# Interface edits in a minibinder against a hemerythrin-like protein

The target is a hemerythrin-like metal-binding protein from Chrysiogenaceae, or possibly one domain of it: MARWNIPECQWSDELLTHNESIDAQHRELVKRMGQCIASLNAPHEFSFEEELEILDLVVFLLDYVIAHFSHEERIMIESDFPDFLSHRIAHSYYITRLVEFKNRFKQEGFNEGLAEVFHREIVEWLVNHIKYDDRRIASWSQSGVAHKPSPRHL

The starting design is a 69-residue minibinder with four helices: MPKLSKEDIKKIVAVMAEYRPDVTEEDVVNLVNQFGEDEDPDEVVEEILEMAEEVKKGKGLEEIIKLLR

The site centers on a target helix that exposes hydrophobic L85, I89 and Y93, with charged D83, R88 and R97 around them. Binder helices 1 to 3 gather on this stretch, while helix 4 reaches target I66, F69 and I95. Every structure and effect described here comes from a computed prediction of the complex, not from measurement.

Each variant is built on, and compared with, the incumbent, meaning the best design so far. Edited residues always belong to the binder.

## 1. F35Q, E39Y, I65V and L68Y

With F35Q, E39Y, I65V and L68Y, predicted affinity decreases sharply. In the starting design, loop residues F35 and E39 both touch target Y93, while I65 and L68 in helix 4 meet target I66 and L62. The variant cannot be placed reliably on the target. Losing the aromatic ring of F35 may contribute, but no edit is isolated.

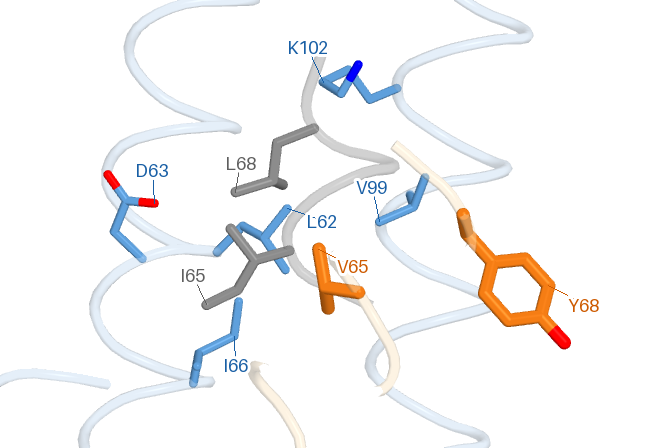
L68Y and I65V laid onto the earlier pose near target L62, I66 and V99, with old side chains gray, new ones orange and target residues blue. These views use one predicted model apiece and draw its polar contacts as dashes; the text follows the consensus of the predictions, so the two can differ.

## 2. A17Y, E39L, V55I and I64V

The variant carrying A17Y, E39L, V55I and I64V is predicted to bind more weakly. Leucine cannot replace the hydrogen bond from E39 to target Y93 or its salt bridge to target R97. I55 keeps valine's contacts and adds target L154, while Y17 and V64 make no steady contact. Binder I48 also leaves target I89, so both polar and packing losses may matter.

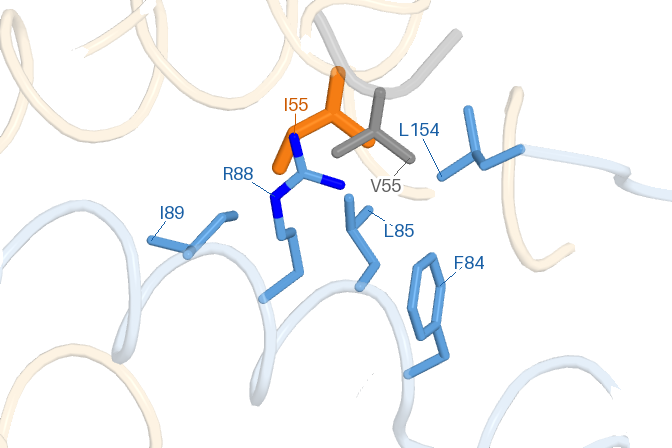
V55I beside target L85, R88, I89 and L154.

## 3. Y19E and L61W

Y19E and L61W together make the modelled interface deteriorate. In helix 4, W61 covers more surface than leucine and donates a hydrogen bond to target E73. In helix 1, however, Y19 lies against target F84, L85 and R152, whereas E19 only grazes L85. Replacing a ring with a charge at this hydrophobic patch plausibly outweighs any gain from tryptophan.

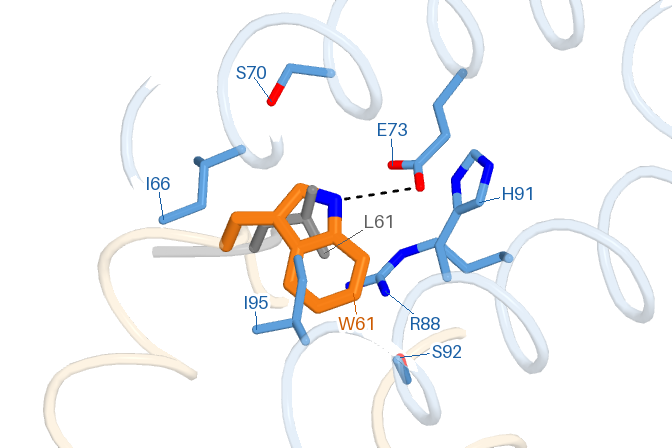
L61W among target I66, E73, R88, H91 and I95.

## 4. V55L and L68S

Combining V55L with L68S greatly decreases predicted affinity. In the incumbent, V55 in helix 3 sits against target L85 and R88, and L68 against target L62; the variant has no dependable binding mode. Leucine may crowd the first site, and small, polar serine may leave the second uncovered.

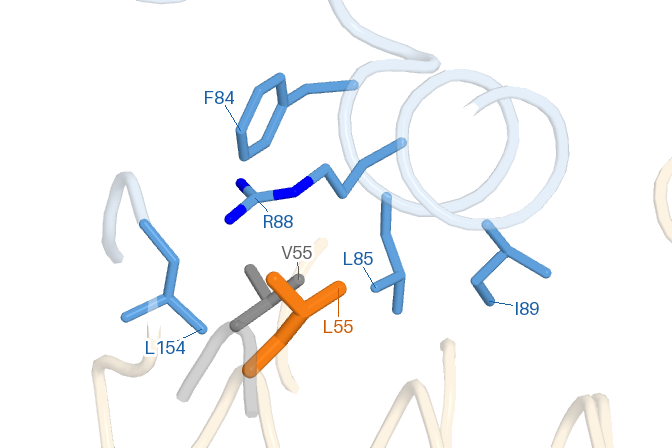
V55L near target F84, L85, R88 and L154.

## 5. E18D and V55L

Paired with E18D, V55L gives a design predicted to bind much more weakly, again without a trustworthy pose. E18 has no lasting target contact to lose. Suspicion therefore falls on V55L, which variant 4 shares, although aspartate could also destabilize helix 1.

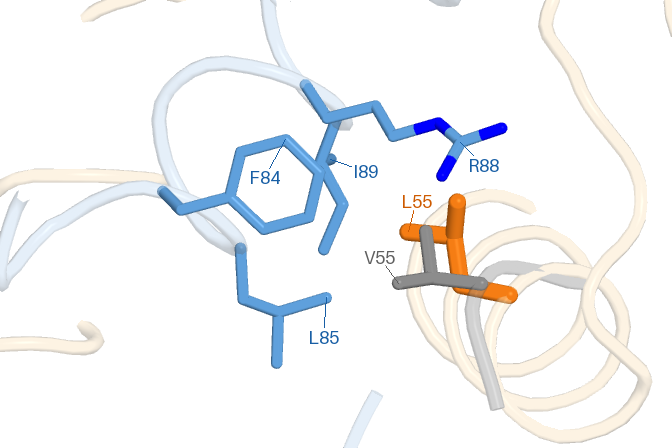
V55L facing target F84, L85, R88 and I89.

## 6. P21W and I48V

After P21W and I48V, the modelled interface deteriorates severely, and the binder's placement becomes uncertain. Loop residue P21 originally touches target P151, and I48 in helix 3 touches target I89. Bulky tryptophan may disturb a turn shaped by proline, or valine may fall short of I89.

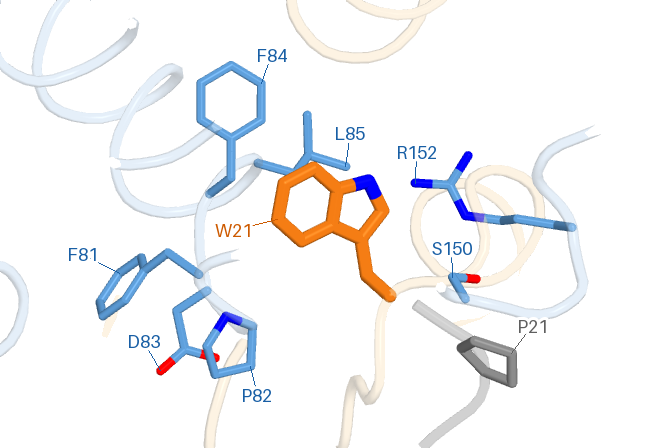
P21W laid onto the earlier pose near target P82, F84 and R152.

## 7. E18P, Y19E, E39W and L67W

E18P, Y19E, E39W and L67W produce a large decrease in predicted affinity. No reliable complex emerges, so the causes are inferred. Proline probably distorts helix 1, Y19E removes the ring over target F84 and L85, and W39 cannot form a salt bridge with target R97. L67 has no steady target contact beforehand.

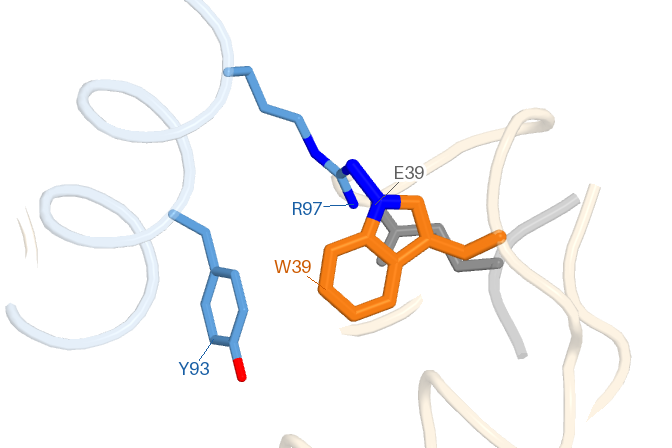
E39W beside target Y93 and R97.

## 8. E18N and I65M

With E18N and I65M, predicted affinity is essentially unchanged, and the starting design remains the incumbent. Flexible M65 keeps target I66 and also reaches target I95, while N18 stays out of the interface. Binder Y19 loses target F84, which may offset the added packing.

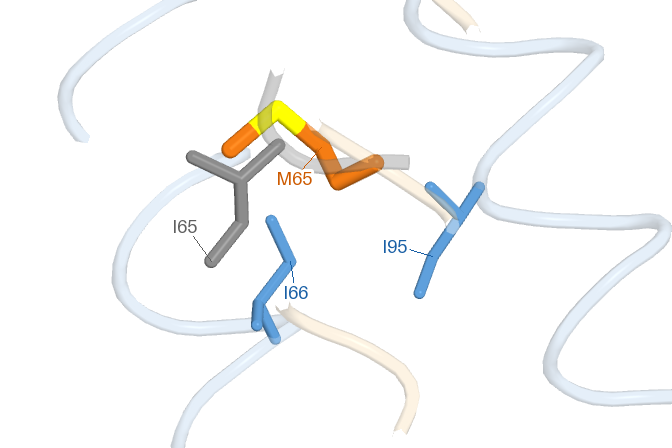
I65M with target I66 and I95.

## 9. E47M

The single edit E47M improves the modelled interface and is carried forward. E47 in helix 3 forms a salt bridge with target R97, whereas M47 makes no consistent target contact, so the contacts do not explain the gain. In general, an exposed salt bridge can be worth little, because both charges are already well solvated by water.

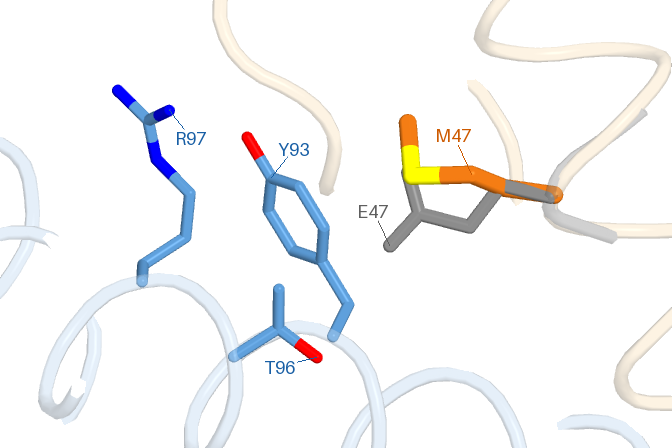
E47M near target Y93, T96 and R97.

## 10. D27N, N33S, E50F and R69Q

Adding D27N, N33S, E50F and R69Q yields a design predicted to bind more tightly, which becomes the incumbent. D27 in helix 2 places a negative charge near target D83, and neutral asparagine plausibly relieves that repulsion. Positions 33 and 50 stay clear of the target, and Q69 gives up a salt bridge with target D63. Binder R20 switches its salt bridge from target D83 to D80. The credit belongs to the set as a whole.

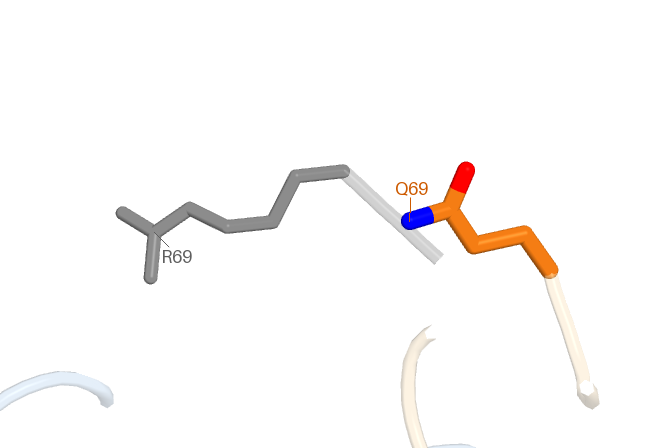
R69Q with the old binder laid onto the new pose and no target residue close enough to draw.

## 11. F35L

F35L alone decreases predicted affinity steeply. The phenylalanine spans target I89 and Y93, but leucine retains only Y93. Although a few contacts shift elsewhere, the likeliest reading is that this loop position needs a flat ring broad enough to cover both residues.

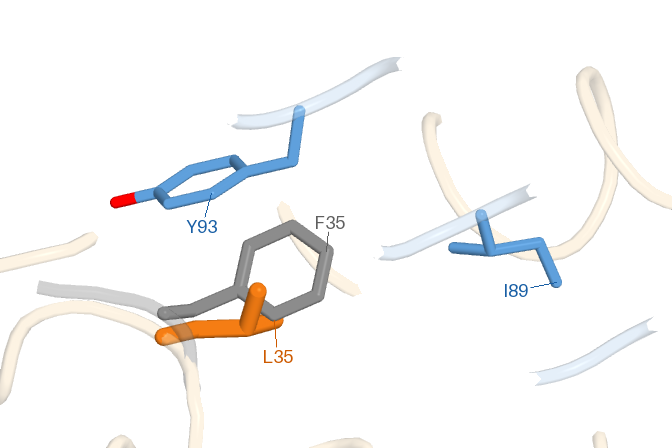
F35L against target I89 and Y93.

## 12. F35W and K59Y

The F35W and K59Y variant is predicted to bind far more weakly, and its pose is unresolved. Tryptophan may be too large for the space F35 fills at target I89 and Y93. Loop residue K59 has a backbone hydrogen bond with target R88, which tyrosine could in principle keep, but its contribution cannot be separated.

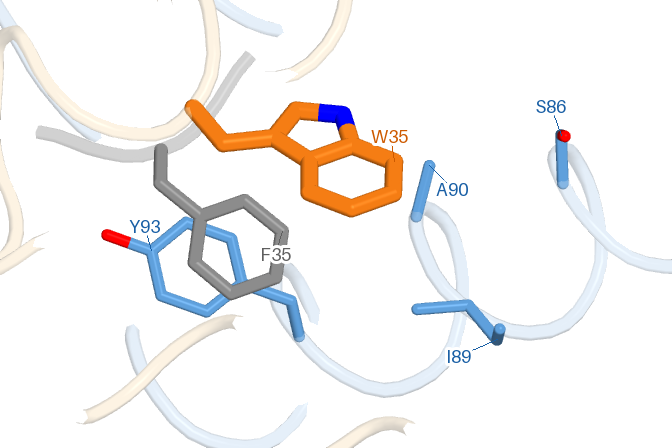
F35W laid onto the earlier pose near target S86, I89, A90 and Y93.

## 13. L31A and Q34A

With L31A and Q34A, predicted affinity increases, and both edits enter the incumbent. A31 keeps target S86 but releases I89. A34 retains the backbone hydrogen bond with target W125 and now touches target A90. Binder N27 gains hydrogen bonds to target D83 and S86, while binder E39 loses its salt bridge. Small, helix-favoring side chains may let helix 2 settle closer.

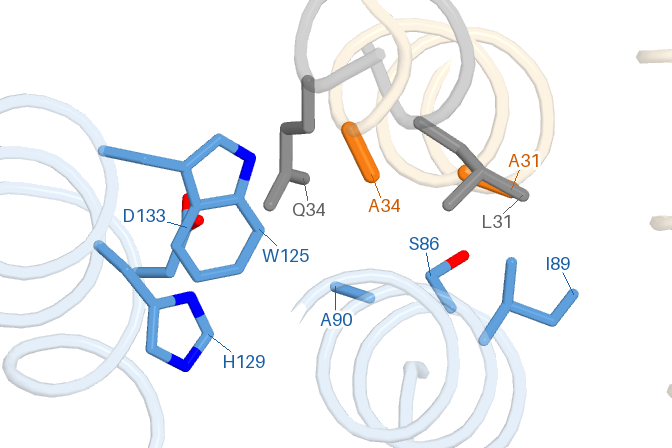
Q34A and L31A opposite target S86, I89, A90 and W125.

## 14. R20N and E39R

When R20N and E39R are introduced, the modelled interface deteriorates. N20 still hydrogen-bonds to the backbone of target P82, but lacks arginine's packing there and its salt bridge to target D80. R39 loses the hydrogen bond to target Y93 and brings a positive charge near target R97. Both loop edits appear to worsen the charge match.

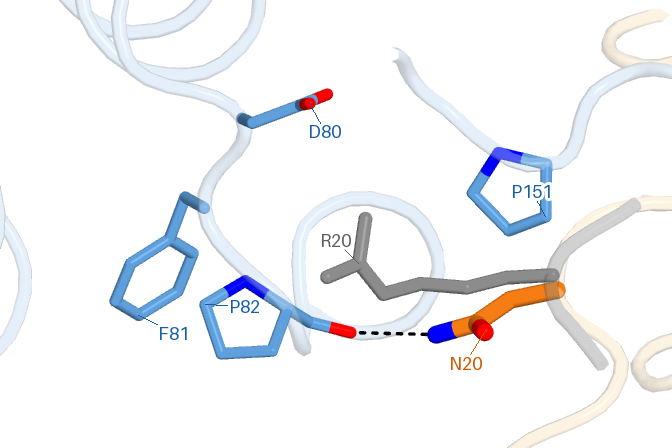
R20N near target D80, F81, P82 and P151.

## 15. A34F

A34F gives a variant predicted to bind much more weakly. The ring keeps target A90 and adds packing against target S86, W125 and D133. Meanwhile, binder N27 loses target D83, and binder A52 loses target L85. The bulk may shift how helix 2 sits, which would show how extra local contacts can cost more than they add.

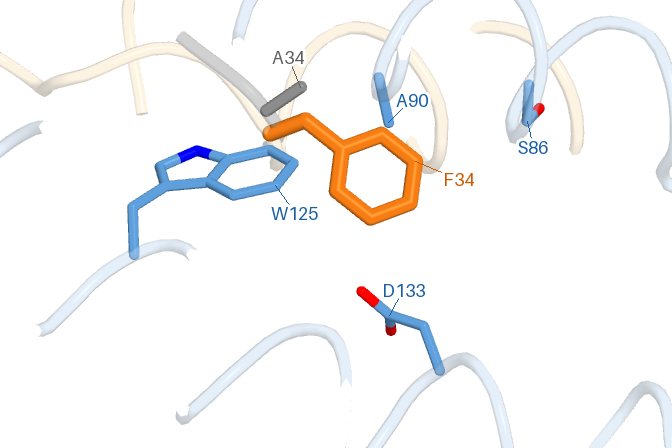
A34F among target S86, A90, W125 and D133.

## 16. V45T and A52V

V45T and A52V, both in helix 3, increase predicted affinity and are kept. Position 45 has no stable target contact either way, and V52 trades alanine's contact with target L85 for a glancing one with I89. Binder A31 now reaches target I89, and binder G36 recovers a backbone hydrogen bond to target Y93, while binder N27 loses some contacts. A small repositioning may be responsible, but the edited residues' own contacts do not explain the gain.

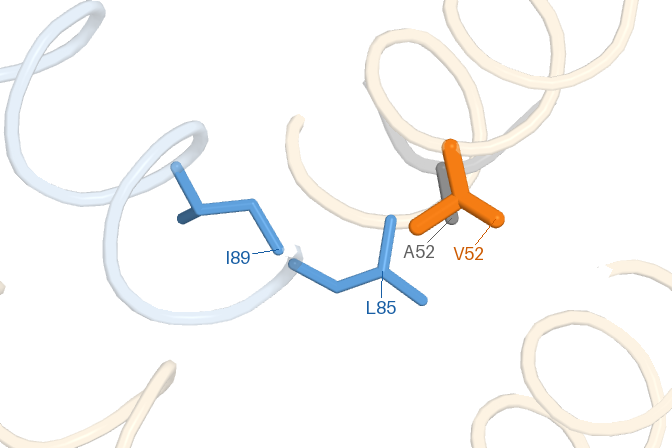
A52V beside target L85 and I89.

## The final design

Variant 16 is the best overall and is predicted to bind far more tightly than the start, with a confidently modelled interface. It carries D27N, L31A, N33S, Q34A, V45T, E47M, E50F, A52V and R69Q.

Final sequence: MPKLSKEDIKKIVAVMAEYRPDVTEENVVNAVSAFGEDEDPDEVTEMILFMVEEVKKGKGLEEIIKLLQ

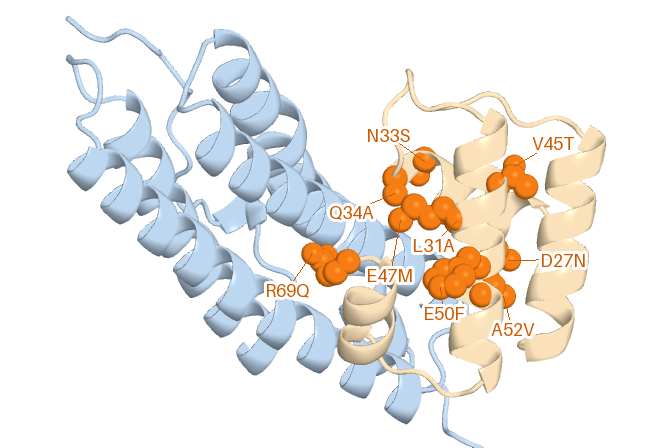
The final complex, with the target pale blue, the binder pale orange and side chains that differ from the start as orange spheres.

## What this target wants from a binder

The predictions favor closely fitted hydrophobic cover over target L85, I89 and Y93. Phenylalanine at binder position 35 has the most direct support. Combined edits also point to keeping aromatic Y19 and compact V55, while binder M16, I48 and M51 complete this surface and L61 and I65 extend it to target I95.

Along helix 2, the models prefer alanine at 31 and 34 and a neutral hydrogen-bonding residue at 27, opposite target D83. At the rim, they favor binder R20 near target D80 and P82, binder E39 near target Y93, and methionine over glutamate at 47.

They disfavor leucine at 35 and a bulky ring at 34. Less certainly, they also disfavor leucine at 55, a negative charge at 19, proline within helix 1, and like charges facing target D83 or R97.